A binder for Gar1, the H/ACA RNA-protein complex protein from the Asgard group, faces a mixed piece of chemistry. The site is built from strands and loops, where greasy side chains lie beside charged ones and exposed backbone. Covering it means displacing water from the nonpolar parts without leaving the polar groups short of partners.

The target sequence: MNLRRLGKVLHVSKTGSIILRTQKIPGIGTSVVDKSLDRIGTVSDVFGPVTHPYVAVSPANNVDTDRLVNRVLYLYEG

The starting design, a 72-residue minibinder: MNLKLMEKFKSEFELGQQKKPLIEMFVYINYLVENKSEEKIKEEMVKEFKYVWDEKMIKLLAKEMIEFLKSQ

In silico complex, binder last:
């Protein structure tokens, strides 16, 4: 099991994407979970400075994205 | 803008799924940075790129690009 801290949610975009900033570029399509291993979504975009990029996460169905602001999310790489 | 500056930008930034608008924003900011304040540049980028990102994201990206340009 490969669980890596992705980062704290900064905001949710107008299109519903979860926006955060991270220190290491994640793979597009990587699953994103919360601390309880509940499914949040998948990495859909990575952009900005290579040393501290912004990440967009496309939320899974029925995820209440507004409650995620300021929560830490994790990559599930396994 | 010269090709060396653009290639350096591309090496230090992930362009992402919105590659074309991101490059367009960089070109526009590079034109503006010598003559306009950071605040005015952010305002203009919000007007030009709200079709791509929300205002908060545009301001963050503009700040990153201005900082990159100032370090050159």
């Amino acid at each position: 099991m490969n669980l890596r801290r992705l980062g704290k949610v900064l905001h949710v975009s107008k299109t519903g994407s979860i926006i955060l900033r991270t220190q290491k570029i994640p793979g597009i399509g990587t699953s994103v979970v919360d601390k309880s291993l509940d499914r949040i979504g998948t990495v859909s975009d990575v952009f900005g400075p290579v040393t501290h990029p912004y990440v967009a996460v496309s939320p899974a169905n029925n995820v209440d994205t507004d409650r995620l602001v300021n929560r830490v999310l994790y990559l599930y790489e396994g | 803008m010269n090709l060396k500056l653009m290639e350096k930008f591309k090496s230090e930034f992930e362009l992402g799924q919105q590659k074309k608008p991101l490059i367009e924003m960089f070109v526009y900011i590079n034109y503006l940075v010598e003559n306009k304040s950071e605040e005015k540049i952010k305002e203009e980028m919000v007007k030009e790129f709200k079709y791509v990102w929300d205002e908060k994201m545009i301001k963050l990206l503009a700040k990153e690009m201005i900082e990159f340009l100032k370090s050159q």

At the start, binder residues 12 to 17, at the end of helix 1 and in the following loop, run along the target from D45 to V50. The binder's helix 4 lies against target H11, R21, F47, P49 and Y54.

All structures and outcomes here are predictions, with no affinity measurements behind them. Each step makes one edit to the template, meaning the best design so far.

## Step 1: E12D

What happens when E12D shortens an acidic side chain in helix 1? The result is a better predicted binder, and it becomes the template. Glutamate and aspartate both make a main-chain hydrogen bond to the backbone of target V50, so the contacts do not explain the gain.

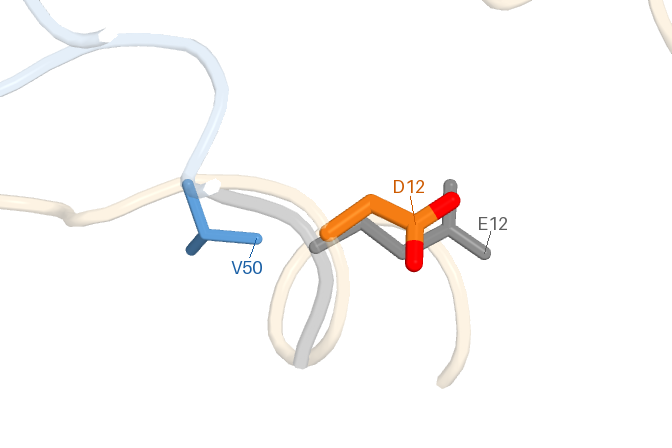
E12D beside target V50, with the old side chain in gray, the new one in orange and the target in blue. These views use one predicted model apiece and draw its polar contacts as dashes; some don't hold up in repeat predictions, and the text doesn't count them.

## Step 2: L61S

Can helix 4 take a small polar residue through L61S? This design is a far poorer predicted binder, so leucine stays. Binder L61 rests against target F47, whereas the serine version cannot be placed on the target with confidence. Serine probably offers too little nonpolar surface to cover the aromatic ring.

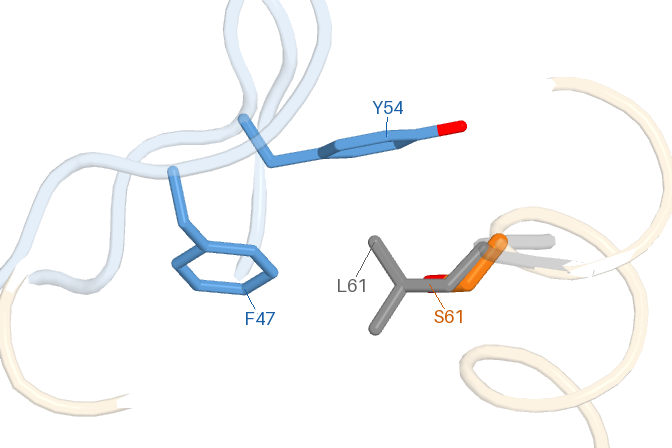
L61S with target F47 and Y54.

## Step 3: D54H

How does D54H fare in the loop before helix 4? It makes a poorer predicted binder and is dropped. The aspartate only grazes the target from H11 to K14. Histidine settles against target H11, as does binder M57, and binder K50 gains a backbone hydrogen bond with target K14. These added contacts leave the decline unexplained.

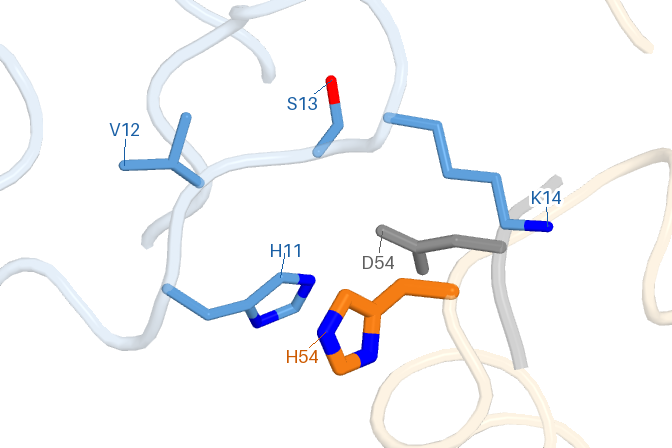
D54H near target H11, V12, S13 and K14.

## Step 4: F13M

Can a flexible chain stand in for a ring in the loop after helix 1, as in F13M? The edit yields a poorer predicted binder, and F13 remains. Both residues lie against target G48 and P49. A flat, rigid ring plausibly fits that glycine and proline surface more closely than methionine does.

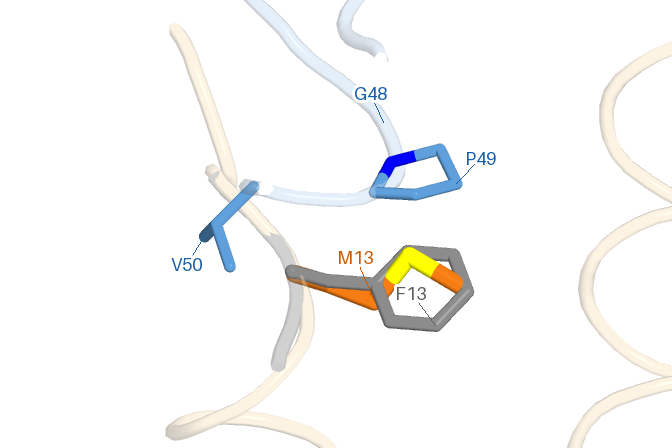
F13M alongside target G48, P49 and V50.

## Step 5: L15F

What does L15F achieve by adding a ring to the same loop? A poorer predicted binder results, so the template is unchanged. Leucine and phenylalanine both just brush target V46 and F47, although binder M57 picks up a contact with target H11. The larger side chain seems to find no useful surface to cover.

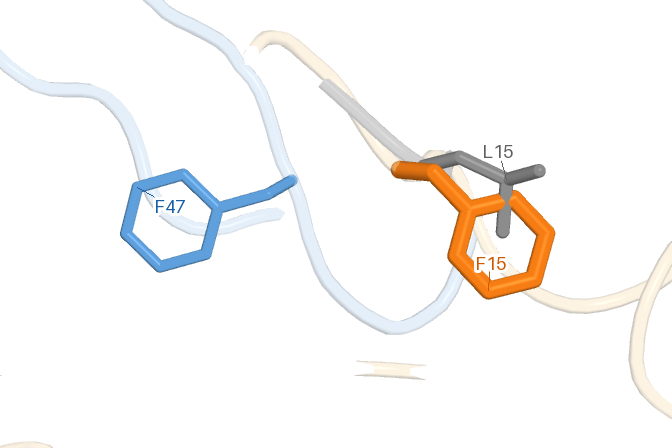
L15F with target F47.

## Step 6: L15I

What about L15I, which only moves a branch in the side chain? It gives a far poorer predicted binder, and leucine is kept. Contact with target V46 and F47 remains marginal and cannot account for the loss. Since isoleucine and phenylalanine both fall short, leucine may matter for the shape of the binder's own loop.

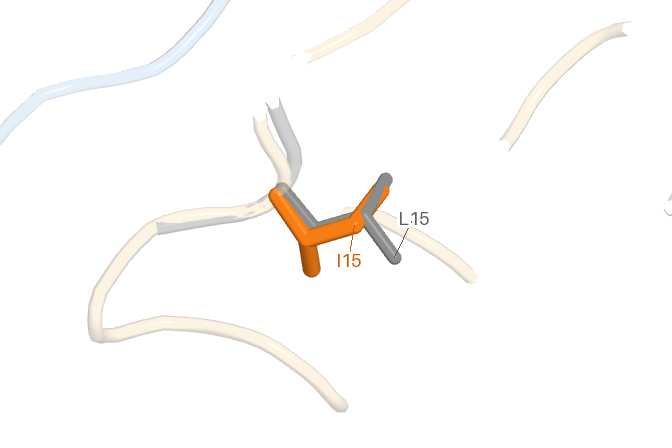
L15I, with no target residue close enough to be drawn.

## Step 7: F13H

Does a smaller, more polar ring suit the loop in F13H? The design is a far poorer predicted binder and is set aside. Phenylalanine covers target G48 and P49, but with histidine no reliable arrangement of the complex emerges. Together with F13M, this suggests that the position needs a side chain that is both aromatic and nonpolar.

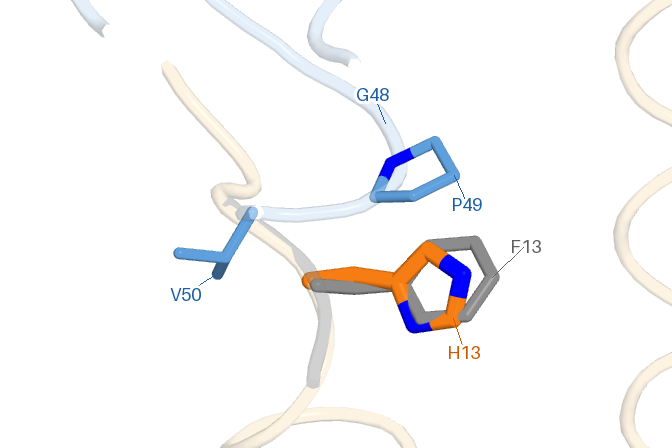
F13H next to target G48, P49 and V50.

## Step 8: E14N

What follows when E14N trades a charge in this loop for a shorter, neutral amide? The outcome is a far poorer predicted binder, so E14 stays. In the template, glutamate touches target I25, V46 and F47 while its backbone pairs with that of target G48. Asparagine keeps the pairing, swaps I25 for V50 and adds a hydrogen bond to the G48 backbone. That bond may not repay the cost of drawing a polar amide out of water into greasy surroundings.

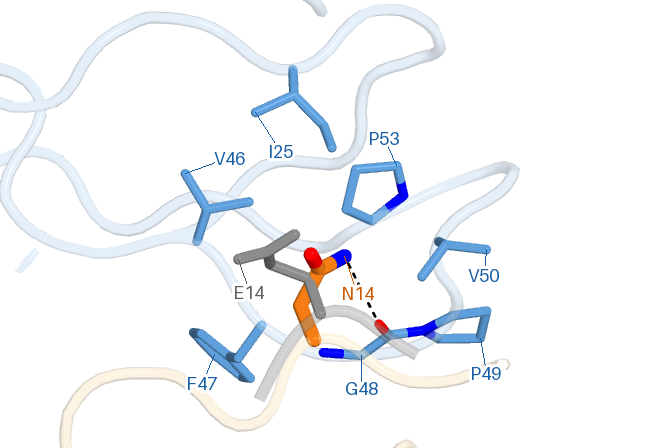
E14N among target residues including I25, V46, F47, G48 and V50.

## Step 9: M57S

How does helix 4 respond to the small hydroxyl side chain of M57S? This is a poorer predicted binder, and methionine is retained. Binder M57 leans on target F47 and Y54. Serine still touches F47 and hydrogen bonds to target H11, but no longer reaches Y54.

The interface also shifts elsewhere. Binder E14 loses its contacts with target V46 and F47 and its backbone bond to G48, while binder L15 moves against target I25, V46 and F47. Methionine's bulk may therefore help to seat the loop as well as the helix.

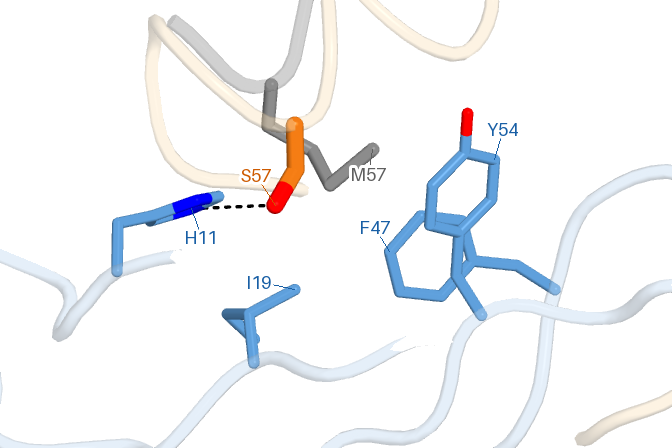
M57S with target H11, I19, F47 and Y54.

## Step 10: Q17K

Does a positive charge belong in the loop after helix 1, where Q17K puts it? The lysine version is a far poorer predicted binder and is discarded. Like glutamine, lysine lies against target D45 and makes a backbone hydrogen bond with it, and it adds a bond to the backbone of target S44. No salt bridge to D45 appears, but nothing in these contacts explains so large a drop.

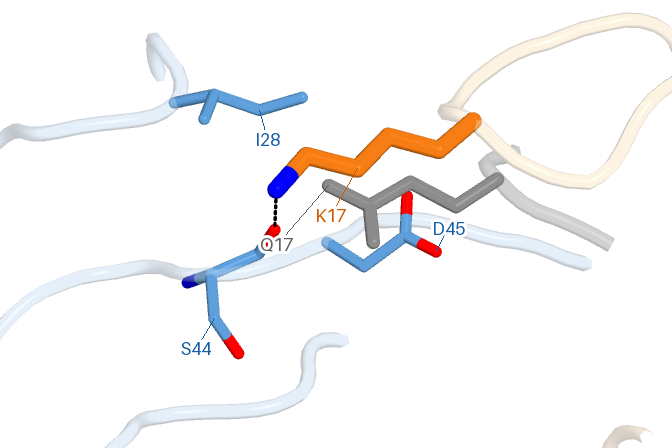
Q17K near target I28, S44 and D45.

## Step 11: E64D

What comes of shortening an acid in helix 4 with E64D? It produces a better predicted binder, and D64 joins D12 in the template. Aspartate preserves glutamate's salt bridge to target R21, its hydrogen bond to target Y54 and its packing against P49 and Y54. Binder L61 now reaches Y54 too, which suggests that the shorter side chain lets the helix sit more snugly.

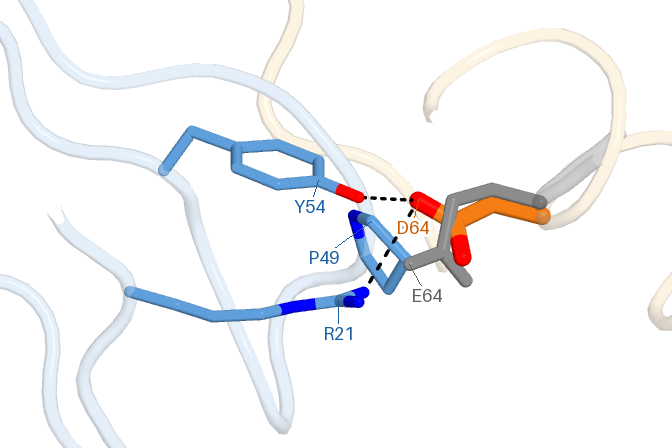
E64D with target R21, P49 and Y54.

## Step 12: D12V

Can a branched, nonpolar residue serve in helix 1 through D12V? It leaves a poorer predicted binder, so aspartate stays. The backbone bond to target V50 persists, and again the contacts offer no explanation. Aspartate may simply suit the turn out of the helix better than either glutamate or valine.

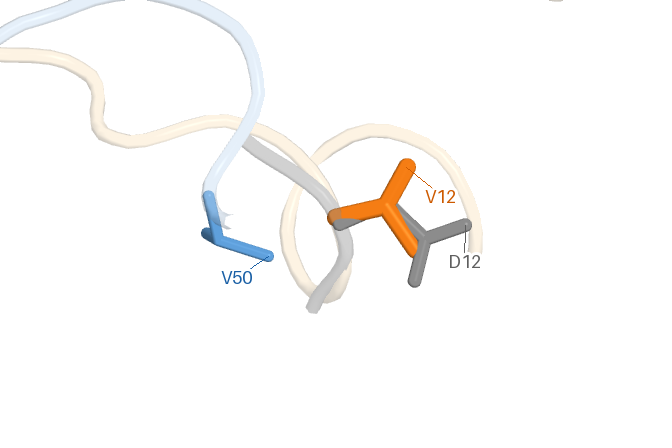
D12V beside target V50.

## Step 13: L61M

Is one greasy side chain as good as another in helix 4, as L61M tests? Methionine makes a poorer predicted binder and is not carried forward. It touches target F47 and Y54 just as leucine does. The penalty is milder than with serine, suggesting that nonpolar bulk does part of the job and leucine's branched shape improves the fit.

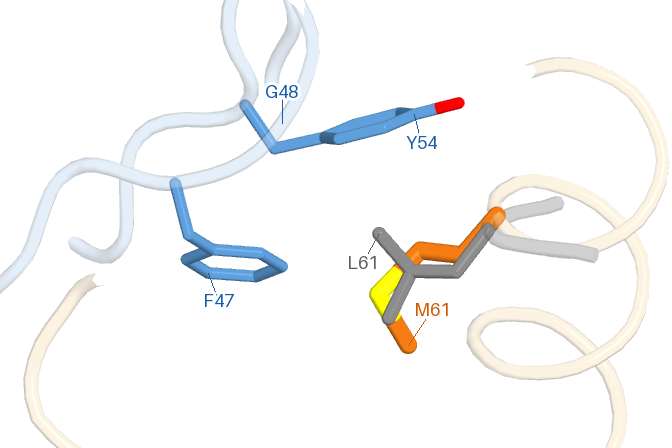
L61M with target F47, G48 and Y54.

## Step 14: D64V

What if D64V removes a charge from helix 4? A far poorer predicted binder comes out, and the template keeps D64. Valine still meets target P49 and Y54, but the salt bridge to target R21 and the hydrogen bond to Y54 vanish, as does the contact between binder L61 and Y54. The carboxylate shared by aspartate and glutamate appears to be what this polar patch needs.

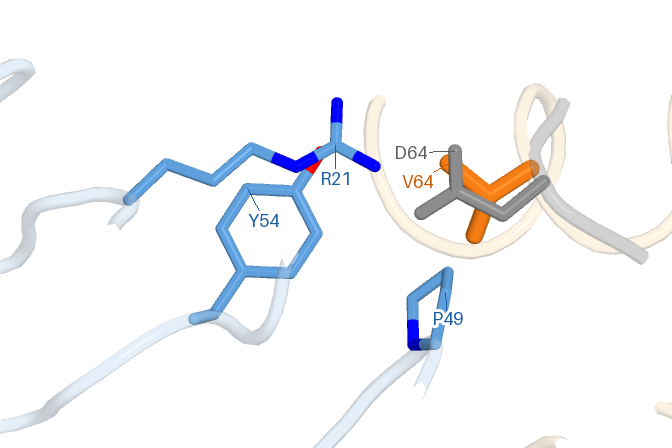
D64V near target R21, P49 and Y54.

## Step 15: E14V

How does E14V, an exchange of acid for valine in the loop after helix 1, turn out? The design is a better predicted binder and becomes the template. Valine holds the backbone pairing with target G48 and extends the packing from target V46 and F47 to I25 and V50. Glutamate also reaches those residues in the starting design, so the advantage probably lies in chemistry: a compact hydrocarbon suits these neighbors better than an acid or asparagine's amide.

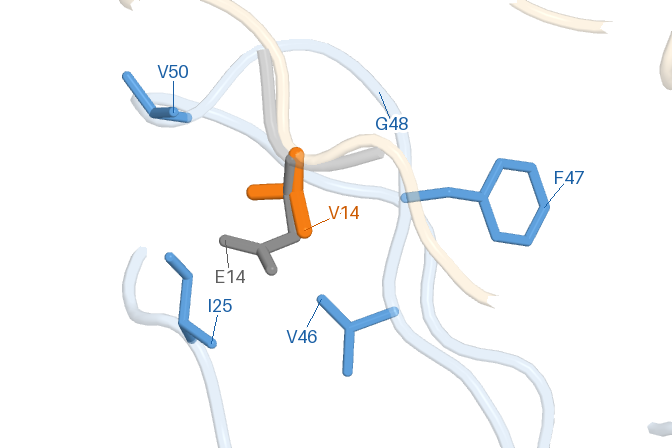
E14V among target I25, V46, F47, G48 and V50.

## Step 16: G16F

Is there room in the same loop for the large ring of G16F? This edit gives a far poorer predicted binder, so glycine remains. Binder G16 skims target D45, V46 and F47, while the phenylalanine design has no dependable placement on the target. The ring may crowd the interface, or the loop may need backbone angles that glycine adopts most easily.

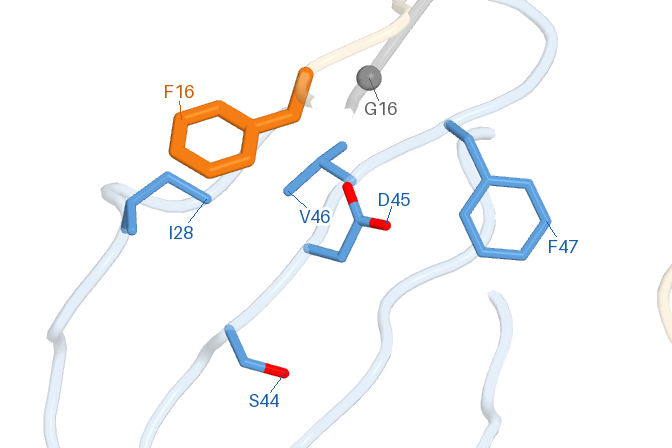
G16F with target I28, S44, D45, V46 and F47.

## What Gar1 wants from a binder

The best design carries E12D/E14V/E64D. It is a far better predicted binder than the starting design, and its interface is modelled with confidence.

Its sequence: MNLKLMEKFKSDFVLGQQKKPLIEMFVYINYLVENKSEEKIKEEMVKEFKYVWDEKMIKLLAKDMIEFLKSQ

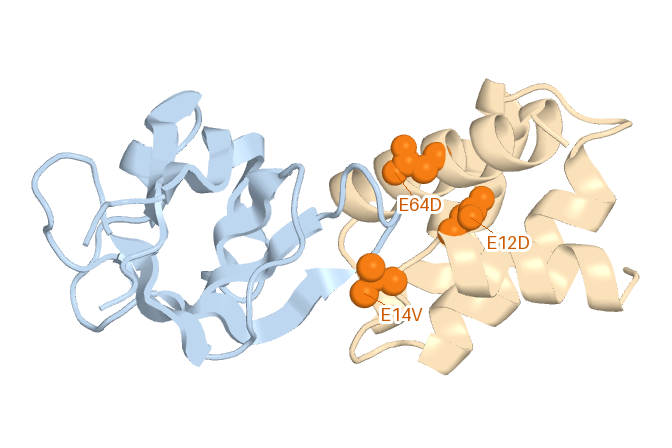
The whole final complex, with the target in pale blue, the binder in pale orange and the side chains that differ from the start as orange spheres.

The predictions favor a binder segment that pairs its backbone with target G48 and V50 and covers the surrounding surface with well-fitted nonpolar groups. That means phenylalanine at binder position 13, over target G48 and P49, and valine at 14, among target I25, V46, F47 and V50. Binder D12, L15, G16 and Q17 are also preferred over the alternatives tried, though their contacts say less about why. In the final model, Q17 hydrogen bonds with target S44 and D45.

On helix 4, the predictions favor methionine at 57 and leucine at 61 to cover target F47 and Y54, and a short acid at 64 to engage target R21 and Y54. Binder K56 and L60 add packing against target H11 and Y54 respectively, but neither is tested by an edit.

The modelled outcomes argue against small polar residues at 14, 57 and 61, methionine or histidine at 13, a bulky ring at 16, lysine at 17 and loss of the acid at 64. Extra contacts alone are a weak guide, since D54H, E14N, M57S and Q17K each add a hydrogen bond and each make a poorer predicted binder. What the predictions reward is nonpolar shape matched to the patch around target F47, with a carboxylate placed where target R21 can meet it.